# Substitutions in a minibinder against a Streptomyces nucleic acid-binding protein

Target, a Streptomyces nucleic acid-binding protein or one domain of it: MATTYDFPSDLLAGQEELHQVRAELSALLKRLPWSVEPLDGFSDDTGWRKVERPASPGWSADEQAEVEKLRRRERELAVFVSTHRYWSQITGPDRVTARSELKHAHETPPQEEA

Starting binder, 88 residues: SNERRLRRAEERLDEAIKEYRNDPEARKNLKDLKKEAERVRKGRHERLIDIIAILLEDFLGFLASYKHPAELIKIQLDIVRAVIKKAQ

The two are predicted to dock like this:
Amino acid sequence: MATTYDFPSDLLAGQEELHQVRAELSALLKRLPWSVEPLDGFSDDTGWRKVERPASPGWSADEQAEVEKLRRRERELAVFVSTHRYWSQITGPDRVTARSELKHAHETPPQEEA
Amino acid sequence: SNERRLRRAEERLDEAIKEYRNDPEARKNLKDLKKEAERVRKGRHERLIDIIAILLEDFLGFLASYKHPAELIKIQLDIVRAVIKKAQ
Repeated sequence: MATTYDFPSDLLAGQEELHQVRAELSALLKRLPWSVEPLDGFSDDTGWRKVERPASPGWSADEQAEVEKLRRRERELAVFVSTHRYWSQITGPDRVTARSELKHAHETPPQEEA
Repeated sequence: SNERRLRRAEERLDEAIKEYRNDPEARKNLKDLKKEAERVRKGRHERLIDIIAILLEDFLGFLASYKHPAELIKIQLDIVRAVIKKAQ
């Protein structure tokens, strides 16, 4: 089986934008409180590990709109990538391998053997 | 196998549900997401199993980095449902 797939340019571009949108969303969420609504803090020992969260002031309307915009784009791109017609060309075990390679195409250079 | 990967994702969803005990809406969305995954796995739709396993692994990795509101989880549920509908 081929170890490198010739992905269509629109599929590659969609996956790249999906990665960028997720990275931007991640960076934004790191700057925001852990909850959208204002909530009291809590400490919860009832599970297999302790969970703690400080009080959250919630998000402003502008922050909510920005996050929602990014999450809407994420949905659009995730559906586009996952349901692309290219996948109908891939059969058998390669279906999983090809999807995983597309996901990591941005991160991983072409395979090199030692 | 991808059926095994999907089963593991369902188990990770159970763990996430425990972490969201103080957010009933988020817990409901996670439970519904698990139900969709179970339906796909038990229905033995191999192409859907492949797709949903990868989508859930990506989401669970993202979810593990941050504790997110119910709306993020709902978007993921909507993605999974849209993919299932389009693949049928």

The site is largely helical and rich in basic residues. Binder helix 3 faces target Arg22, Arg95, Arg99 and Lys103, while helix 4 lies along target Arg71, Arg75, Ala78, Val79 and Thr83. All structures are computer models, and the effects on binding are predicted from them rather than measured.

## D58P

Binder Asp58, in helix 3, forms salt bridges with target Arg22 and Lys103. Replacing it with proline leaves predicted affinity about the same. Pro58 only grazes Lys103, but binder His68 gains hydrogen bonds to the backbone of target Leu29 and Pro33, which may compensate. The starting design is retained.

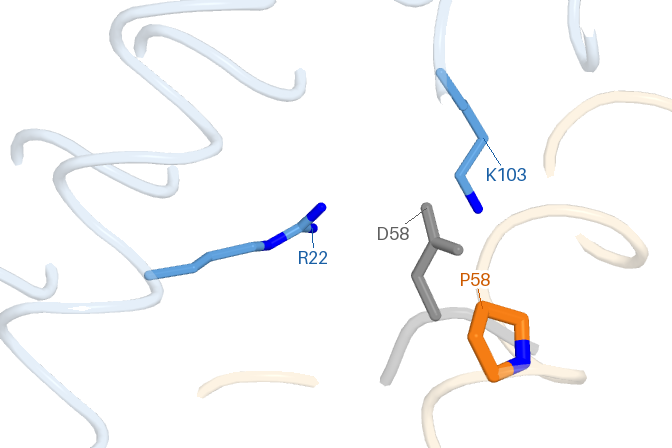
D58P beside target Arg22 and Lys103, with the old side chain in gray, the new one in orange and target residues in blue. In every panel, a dashed line is a polar contact in that particular model; the text counts only contacts that most of the models share.

## Y66L/I79W

Binder loop residue Tyr66 hydrogen-bonds to target Ser26 and touches Lys30, while Ile79 in helix 4 rests against target Arg75 and Ala78. Leucine and tryptophan at these positions are together expected to reduce affinity. The complex cannot be modelled reliably, so contacts offer no explanation, and neither substitution is kept.

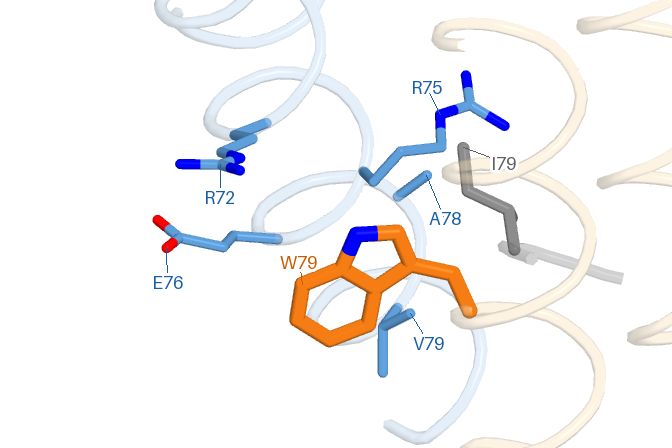
I79W with target Arg75, Ala78 and Val79.

## I75D

This design puts aspartate in place of binder Ile75, which lies against target Arg71 from helix 4. No appreciable change in affinity is predicted. Asp75 forms salt bridges with target Arg71 and Arg75 but sits near target Glu74, so attraction and repulsion may cancel. Isoleucine stays.

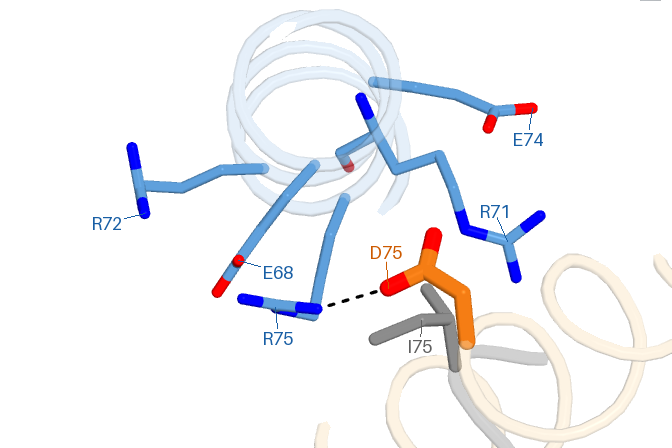
I75D among target Arg71, Glu74 and Arg75.

## F62R

Binder Phe62, in helix 3, contacts target Ser26. Arginine here is expected to enhance affinity, and this becomes the best design so far. Arg62 lies against target Arg22 despite their like charges, which does not readily explain the result. New contacts elsewhere may contribute: binder His68 and Glu71 engage target Leu29, and binder Lys74 meets target Arg71.

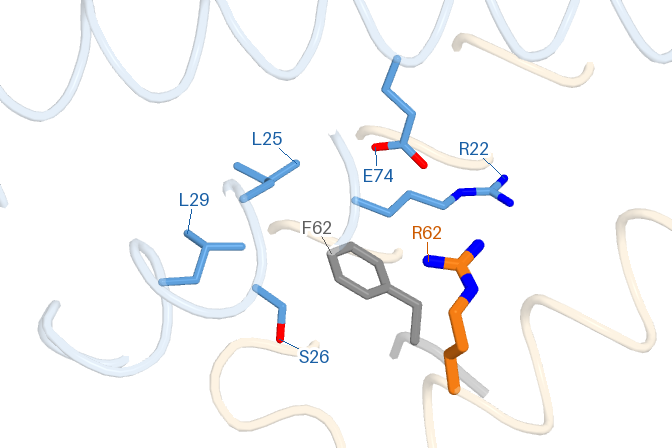
F62R with target Arg22, Ser26 and Glu74.

## I51V/D58K

In helix 3, binder Ile51 now touches target Ser82, and Asp58 pairs with target Arg22 and Lys103. Changing them to valine and lysine gives a predicted loss, and both are dropped. Val51 contacts target Arg99, while Lys58 touches Lys103 without the salt bridges. Charge reversal beside basic residues is a plausible cause, although it is not tested alone.

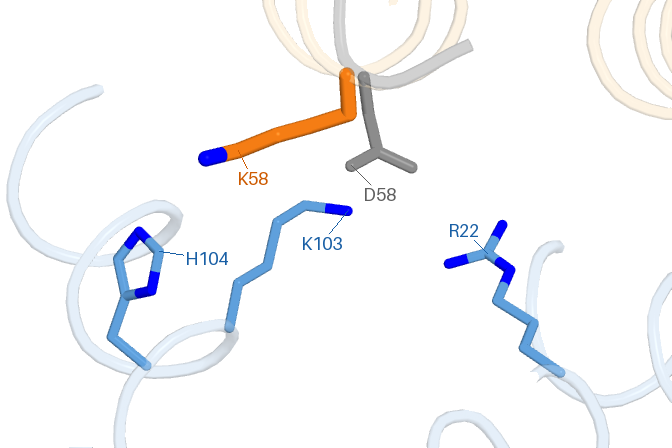
D58K near target Arg22, Lys103 and His104.

## I75K

Lysine replaces binder Ile75, which in the best design so far touches target Arg71 and Glu74. The predicted loss is large, and isoleucine is retained. No dependable model of the complex emerges, but a long, positive side chain may be poorly tolerated near target Arg71 and Arg75.

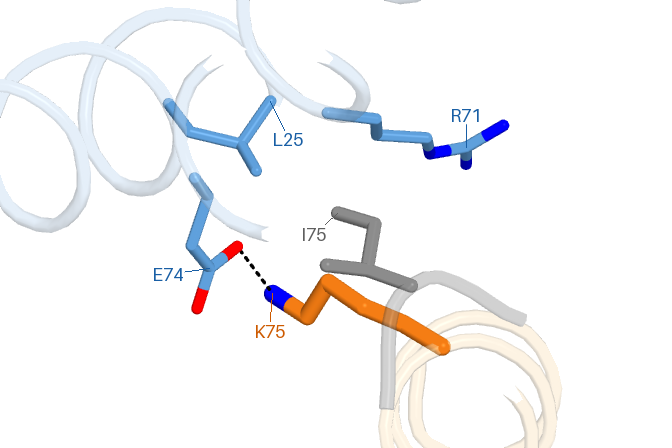
I75K with target Leu25, Arg71 and Glu74.

## D23W

Asp23, in a binder loop, forms a salt bridge with target Arg53. With tryptophan in its place, expected affinity is essentially unchanged. Trp23 hardly reaches Arg53, suggesting that this salt bridge contributes little. The substitution is not carried forward.

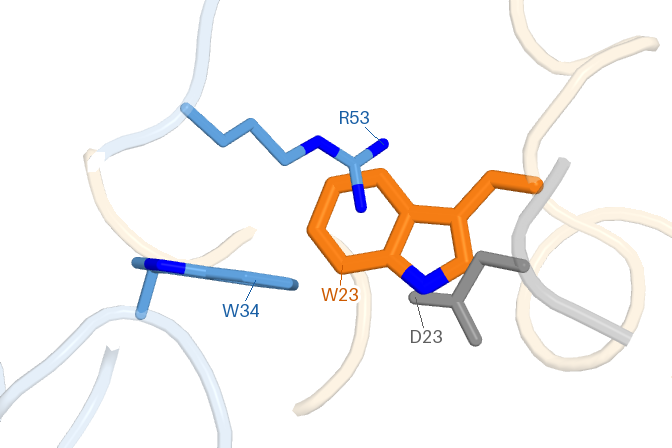
D23W beside target Trp34 and Arg53.

## R21S

Binder Arg21, a loop residue paired with target Asp44, becomes serine. The predicted effect is neutral, and arginine stays. Ser21 makes no persistent contact with the target, so this charge pair also appears dispensable.

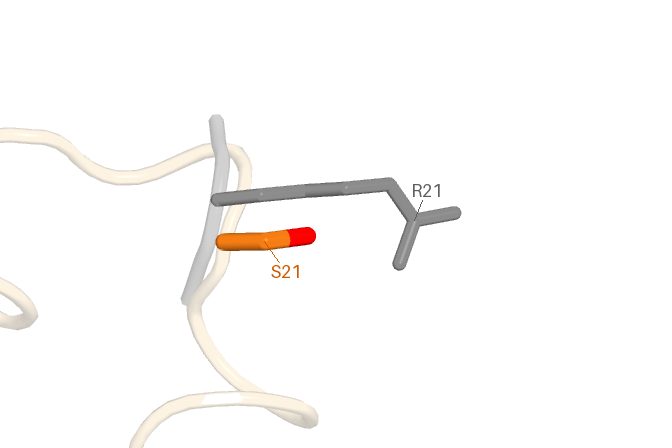
R21S, with the old binder laid onto the new pose and no target residue near enough to draw.

## D50S/R62V

In helix 3, binder Asp50 forms a salt bridge with target Arg95, and Arg62 lies against target Arg22. Substituting serine and valine is expected to reduce affinity. Ser50 only brushes Arg95, Val62 has no stable contact, and binder Asp78 loses its salt bridge to target Arg71. Any of these changes could contribute, and the pair is discarded.

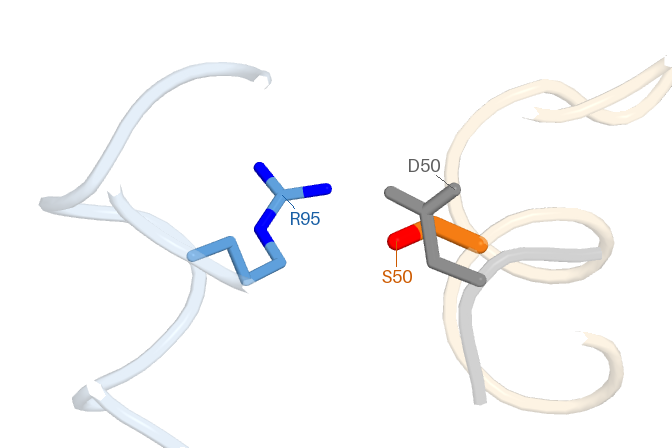
D50S next to target Arg95.

## D78W

Tryptophan replaces binder Asp78, the helix 4 residue that forms a salt bridge with target Arg71. A predicted loss follows, so aspartate is kept. Trp78 lies against target Arg71 and Arg75, but aromatic packing apparently does not make up for the missing negative charge.

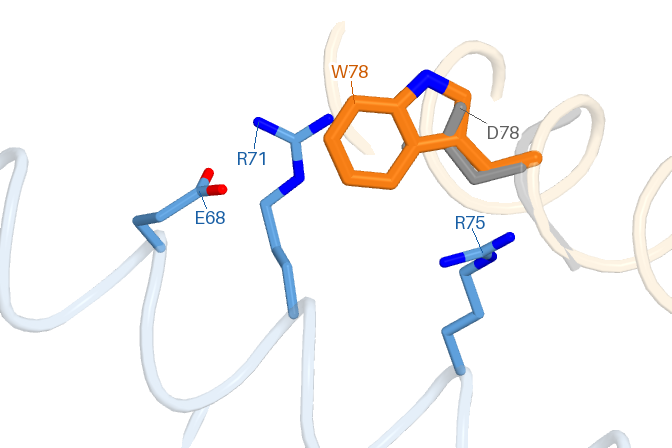
D78W with target Glu68, Arg71 and Arg75.

## I54N/E71L

Binder Ile54 in helix 3 contacts target Arg99, and Glu71 in helix 4 contacts target Leu29 and Trp59. Changing them to asparagine and leucine is expected to enhance affinity greatly, and both join F62R in the best design so far.

Asn54 still touches Arg99, which gains a salt bridge from binder Asp50. Leu71 sits against target Leu29 and Arg71. Leucine probably suits this partly hydrophobic patch better than a carboxylate, which is costly to remove from water, but the gain cannot be assigned to either substitution alone.

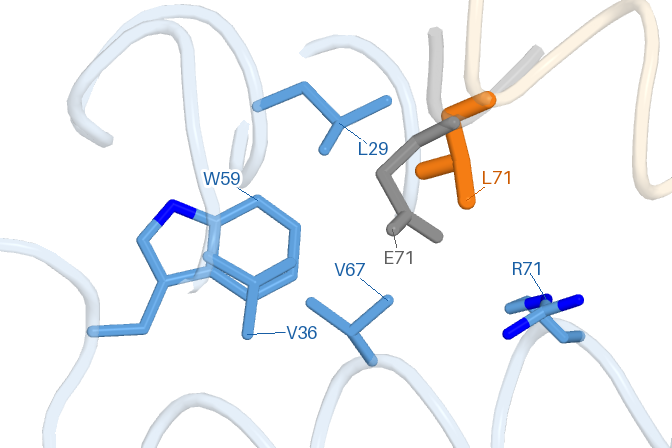
E71L among target Leu29, Trp59, Val67 and Arg71.

## D50P/L71V

Binder Asp50 now pairs with target Arg95 and Arg99, while Leu71 meets target Leu29 and Arg71. Proline and valine in their places bring a large predicted loss and are not kept. Both new residues make only glancing contacts, and binder Asp58 loses its salt bridge to target Lys103. Proline removes a charge and may distort helix 3, while valine may be too short to fill its patch.

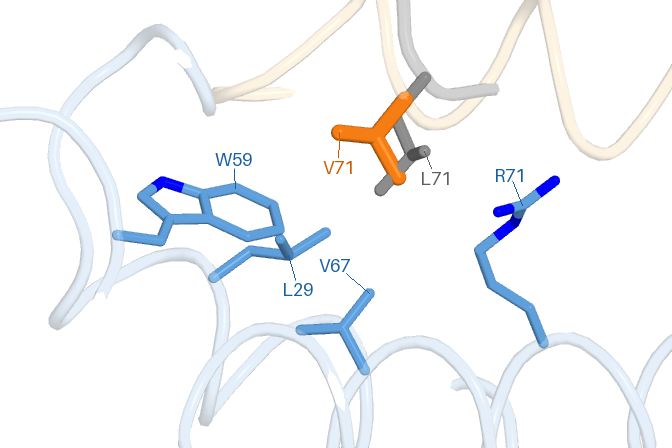
L71V with target Leu29, Trp59, Val67 and Arg71.

## R62I/I79L

In the best design so far, binder Arg62 touches target Arg22 and also forms a salt bridge with target Glu74. Binder Ile79 rests on target Arg75 and Ala78. Replacing them with isoleucine and leucine is expected to reduce affinity sharply, and neither is retained.

Ile62 has no lasting contact, Leu79 shifts to target Ala78 and Val79, and binder Asp58 separates from Arg22. The lost charge pairs may matter, although position 79 could share responsibility.

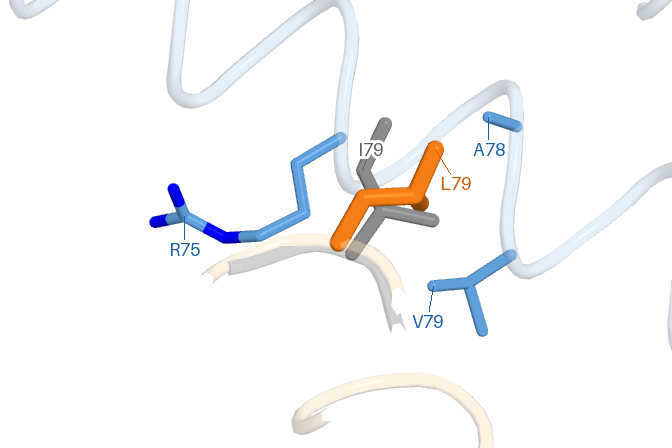
I79L against target Arg75, Ala78 and Val79.

## N54D/R62L

Binder Asn54, which touches target Arg99, becomes aspartate, and Arg62, which engages target Arg22 and Glu74, becomes leucine. The result is a large predicted loss, and the pair is set aside. Asp54 adds a salt bridge to target Lys103, but Leu62 disengages and binder Asp58 no longer pairs with Arg22. The new attraction seems insufficient to offset these changes.

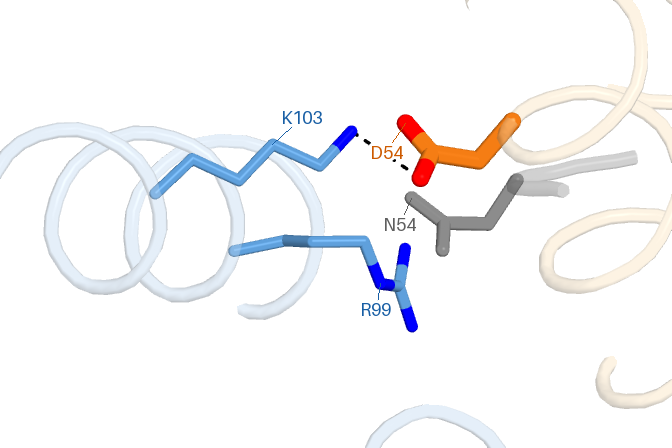
N54D beside target Arg99 and Lys103.

## R62L

Here leucine alone replaces binder Arg62, the partner of target Arg22 and Glu74. This is expected to reduce affinity, so arginine stays. Leu62 makes no consistent contact, and binder Asp58 again loses Arg22, suggesting that arginine both reaches Glu74 and supports the neighbouring charge pair. The predicted loss is smaller than with N54D/R62L, so Asp54 may carry its own cost in that combination.

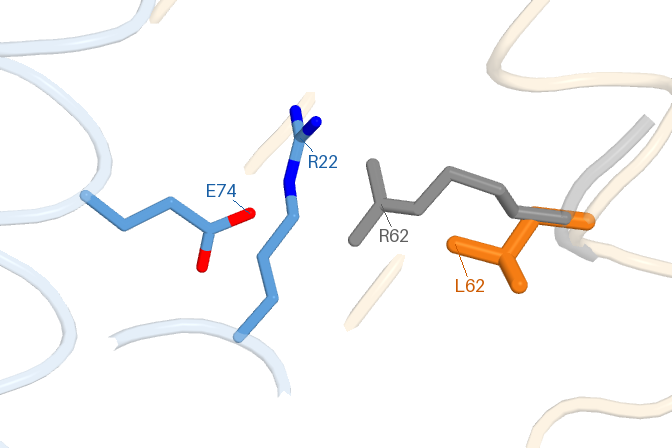
R62L with target Arg22 and Glu74.

## L55S/I75Y

Binder Leu55 in helix 3 touches target Ser82, and Ile75 touches target Arg71. With serine and tyrosine at these positions, predicted affinity holds roughly level. Ser55 loses contact, whereas Tyr75 reaches target Leu25 as well as Arg71. The effects may offset each other or both be small, and neither substitution is adopted.

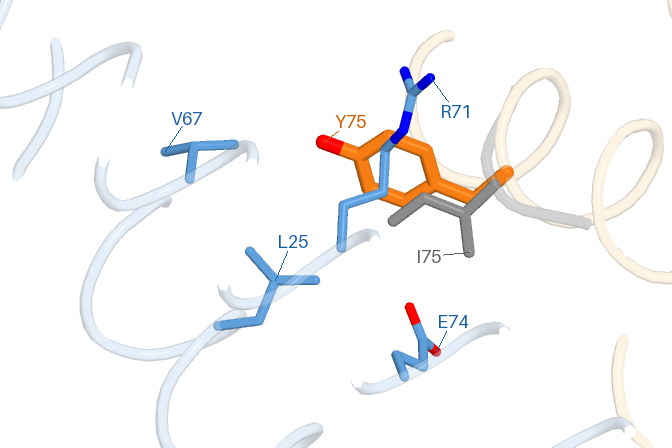
I75Y among target Leu25, Val67, Arg71 and Glu74.

## D58L

Leucine replaces binder Asp58, the salt-bridge partner of target Arg22 and Lys103. This design shows a predicted loss and is not retained. Leu58 touches Lys103 but cannot pair with its charge. Since proline was tolerated in the starting design, the acid may matter more once binder Arg62 sits beside Arg22, or the contacts gained with proline may have masked its loss.

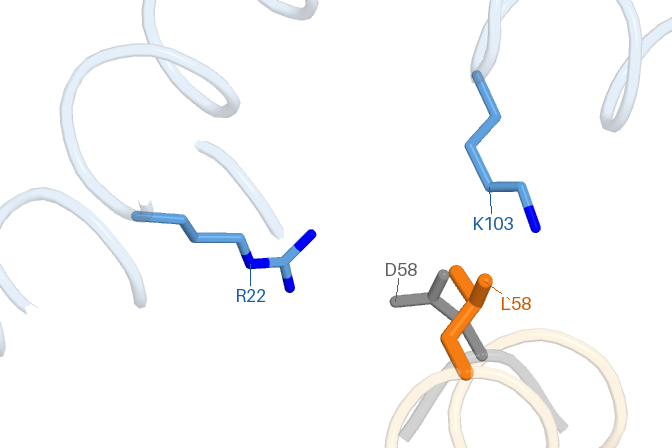
D58L near target Arg22 and Lys103.

## R62M/L71P

Binder Arg62 contacts target Arg22 and Glu74, and Leu71 contacts target Leu29 and Arg71. Exchanging them for methionine and proline is expected to reduce affinity substantially, so both are dropped. Met62 still touches Arg22 but cannot form a salt bridge. Pro71 meets target Leu29 and Trp59, while binder His68 loses its contacts with target Leu29 and Pro33. Both the missing charge and a disturbed loop may contribute.

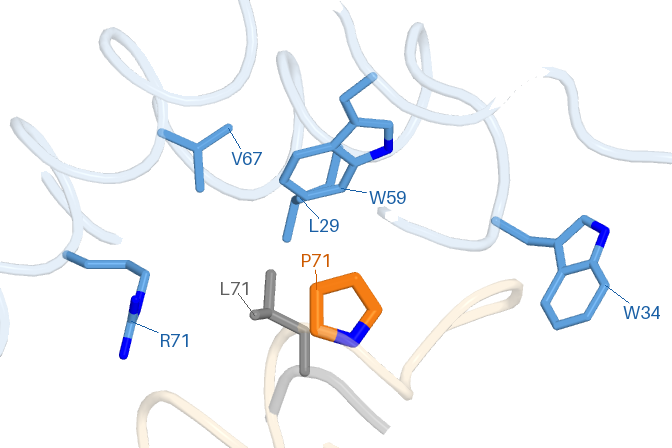
L71P with target Leu29, Trp34, Trp59 and Arg71.

## I75T

Threonine replaces binder Ile75, which lies against target Arg71. The substitution yields a predicted gain and is kept. Thr75 hydrogen-bonds to Arg71. A small, uncharged polar group plausibly suits a position flanked by target Arg71 and Glu74, where aspartate brought no net benefit and lysine a large predicted loss in earlier backgrounds.

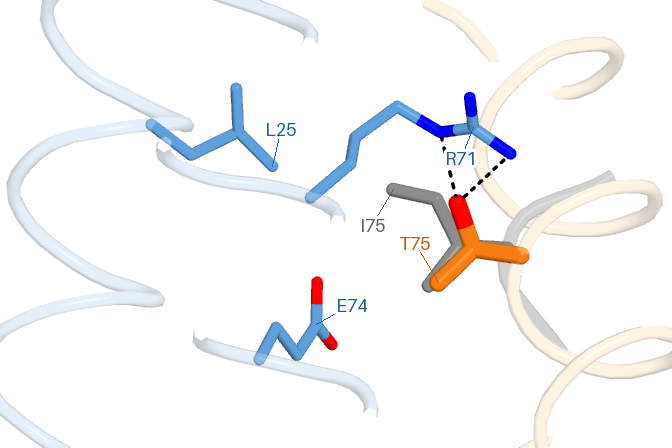
I75T beside target Leu25, Arg71 and Glu74.

## I54N/F62R/E71L/I75T

The best design overall carries these four substitutions and has a large predicted gain in affinity over the start. Its interface is modelled with confidence.

Final sequence: SNERRLRRAEERLDEAIKEYRNDPEARKNLKDLKKEAERVRKGRHERLIDIIANLLEDFLGRLASYKHPALLIKTQLDIVRAVIKKAQ

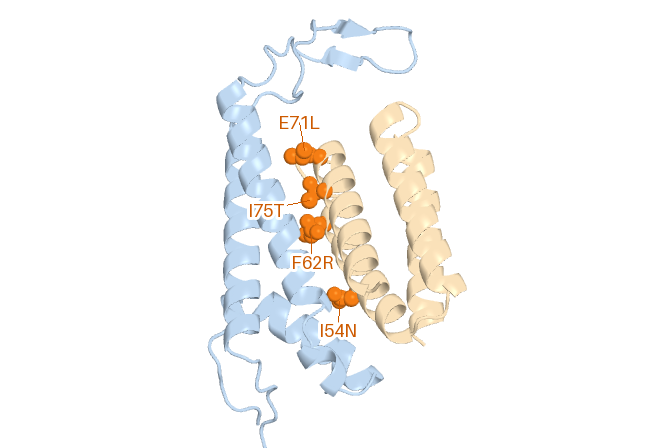
The whole final complex, with the target in pale blue, the binder in pale orange and side chains that differ from the start as orange spheres.

## What the target wants from a binder

The predictions favor acidic binder residues facing the target's basic ones: Asp58 at target Arg22 and Lys103, Asp78 at target Arg71, and probably Asp50 at target Arg95 and Arg99, although Asp50 is varied only alongside other positions. At binder position 62 they favor arginine, which can reach target Glu74, and at 75 threonine, which hydrogen-bonds to target Arg71.

Binder Asn54 and Leu71 are favored as a pair, with the leucine against target Leu29. Binder Ile79 and Val83 supply further nonpolar packing around target Ala78 and Val79, whereas the salt bridges from binder positions 21 and 23 appear to add little.

The predictions disfavor lysine at binder position 75, leucine at 58 or 62, and tryptophan at 78. Evidence from paired substitutions also cautions, less firmly, against other aliphatic residues at 62, valine or proline at 71, and replacing Ile79.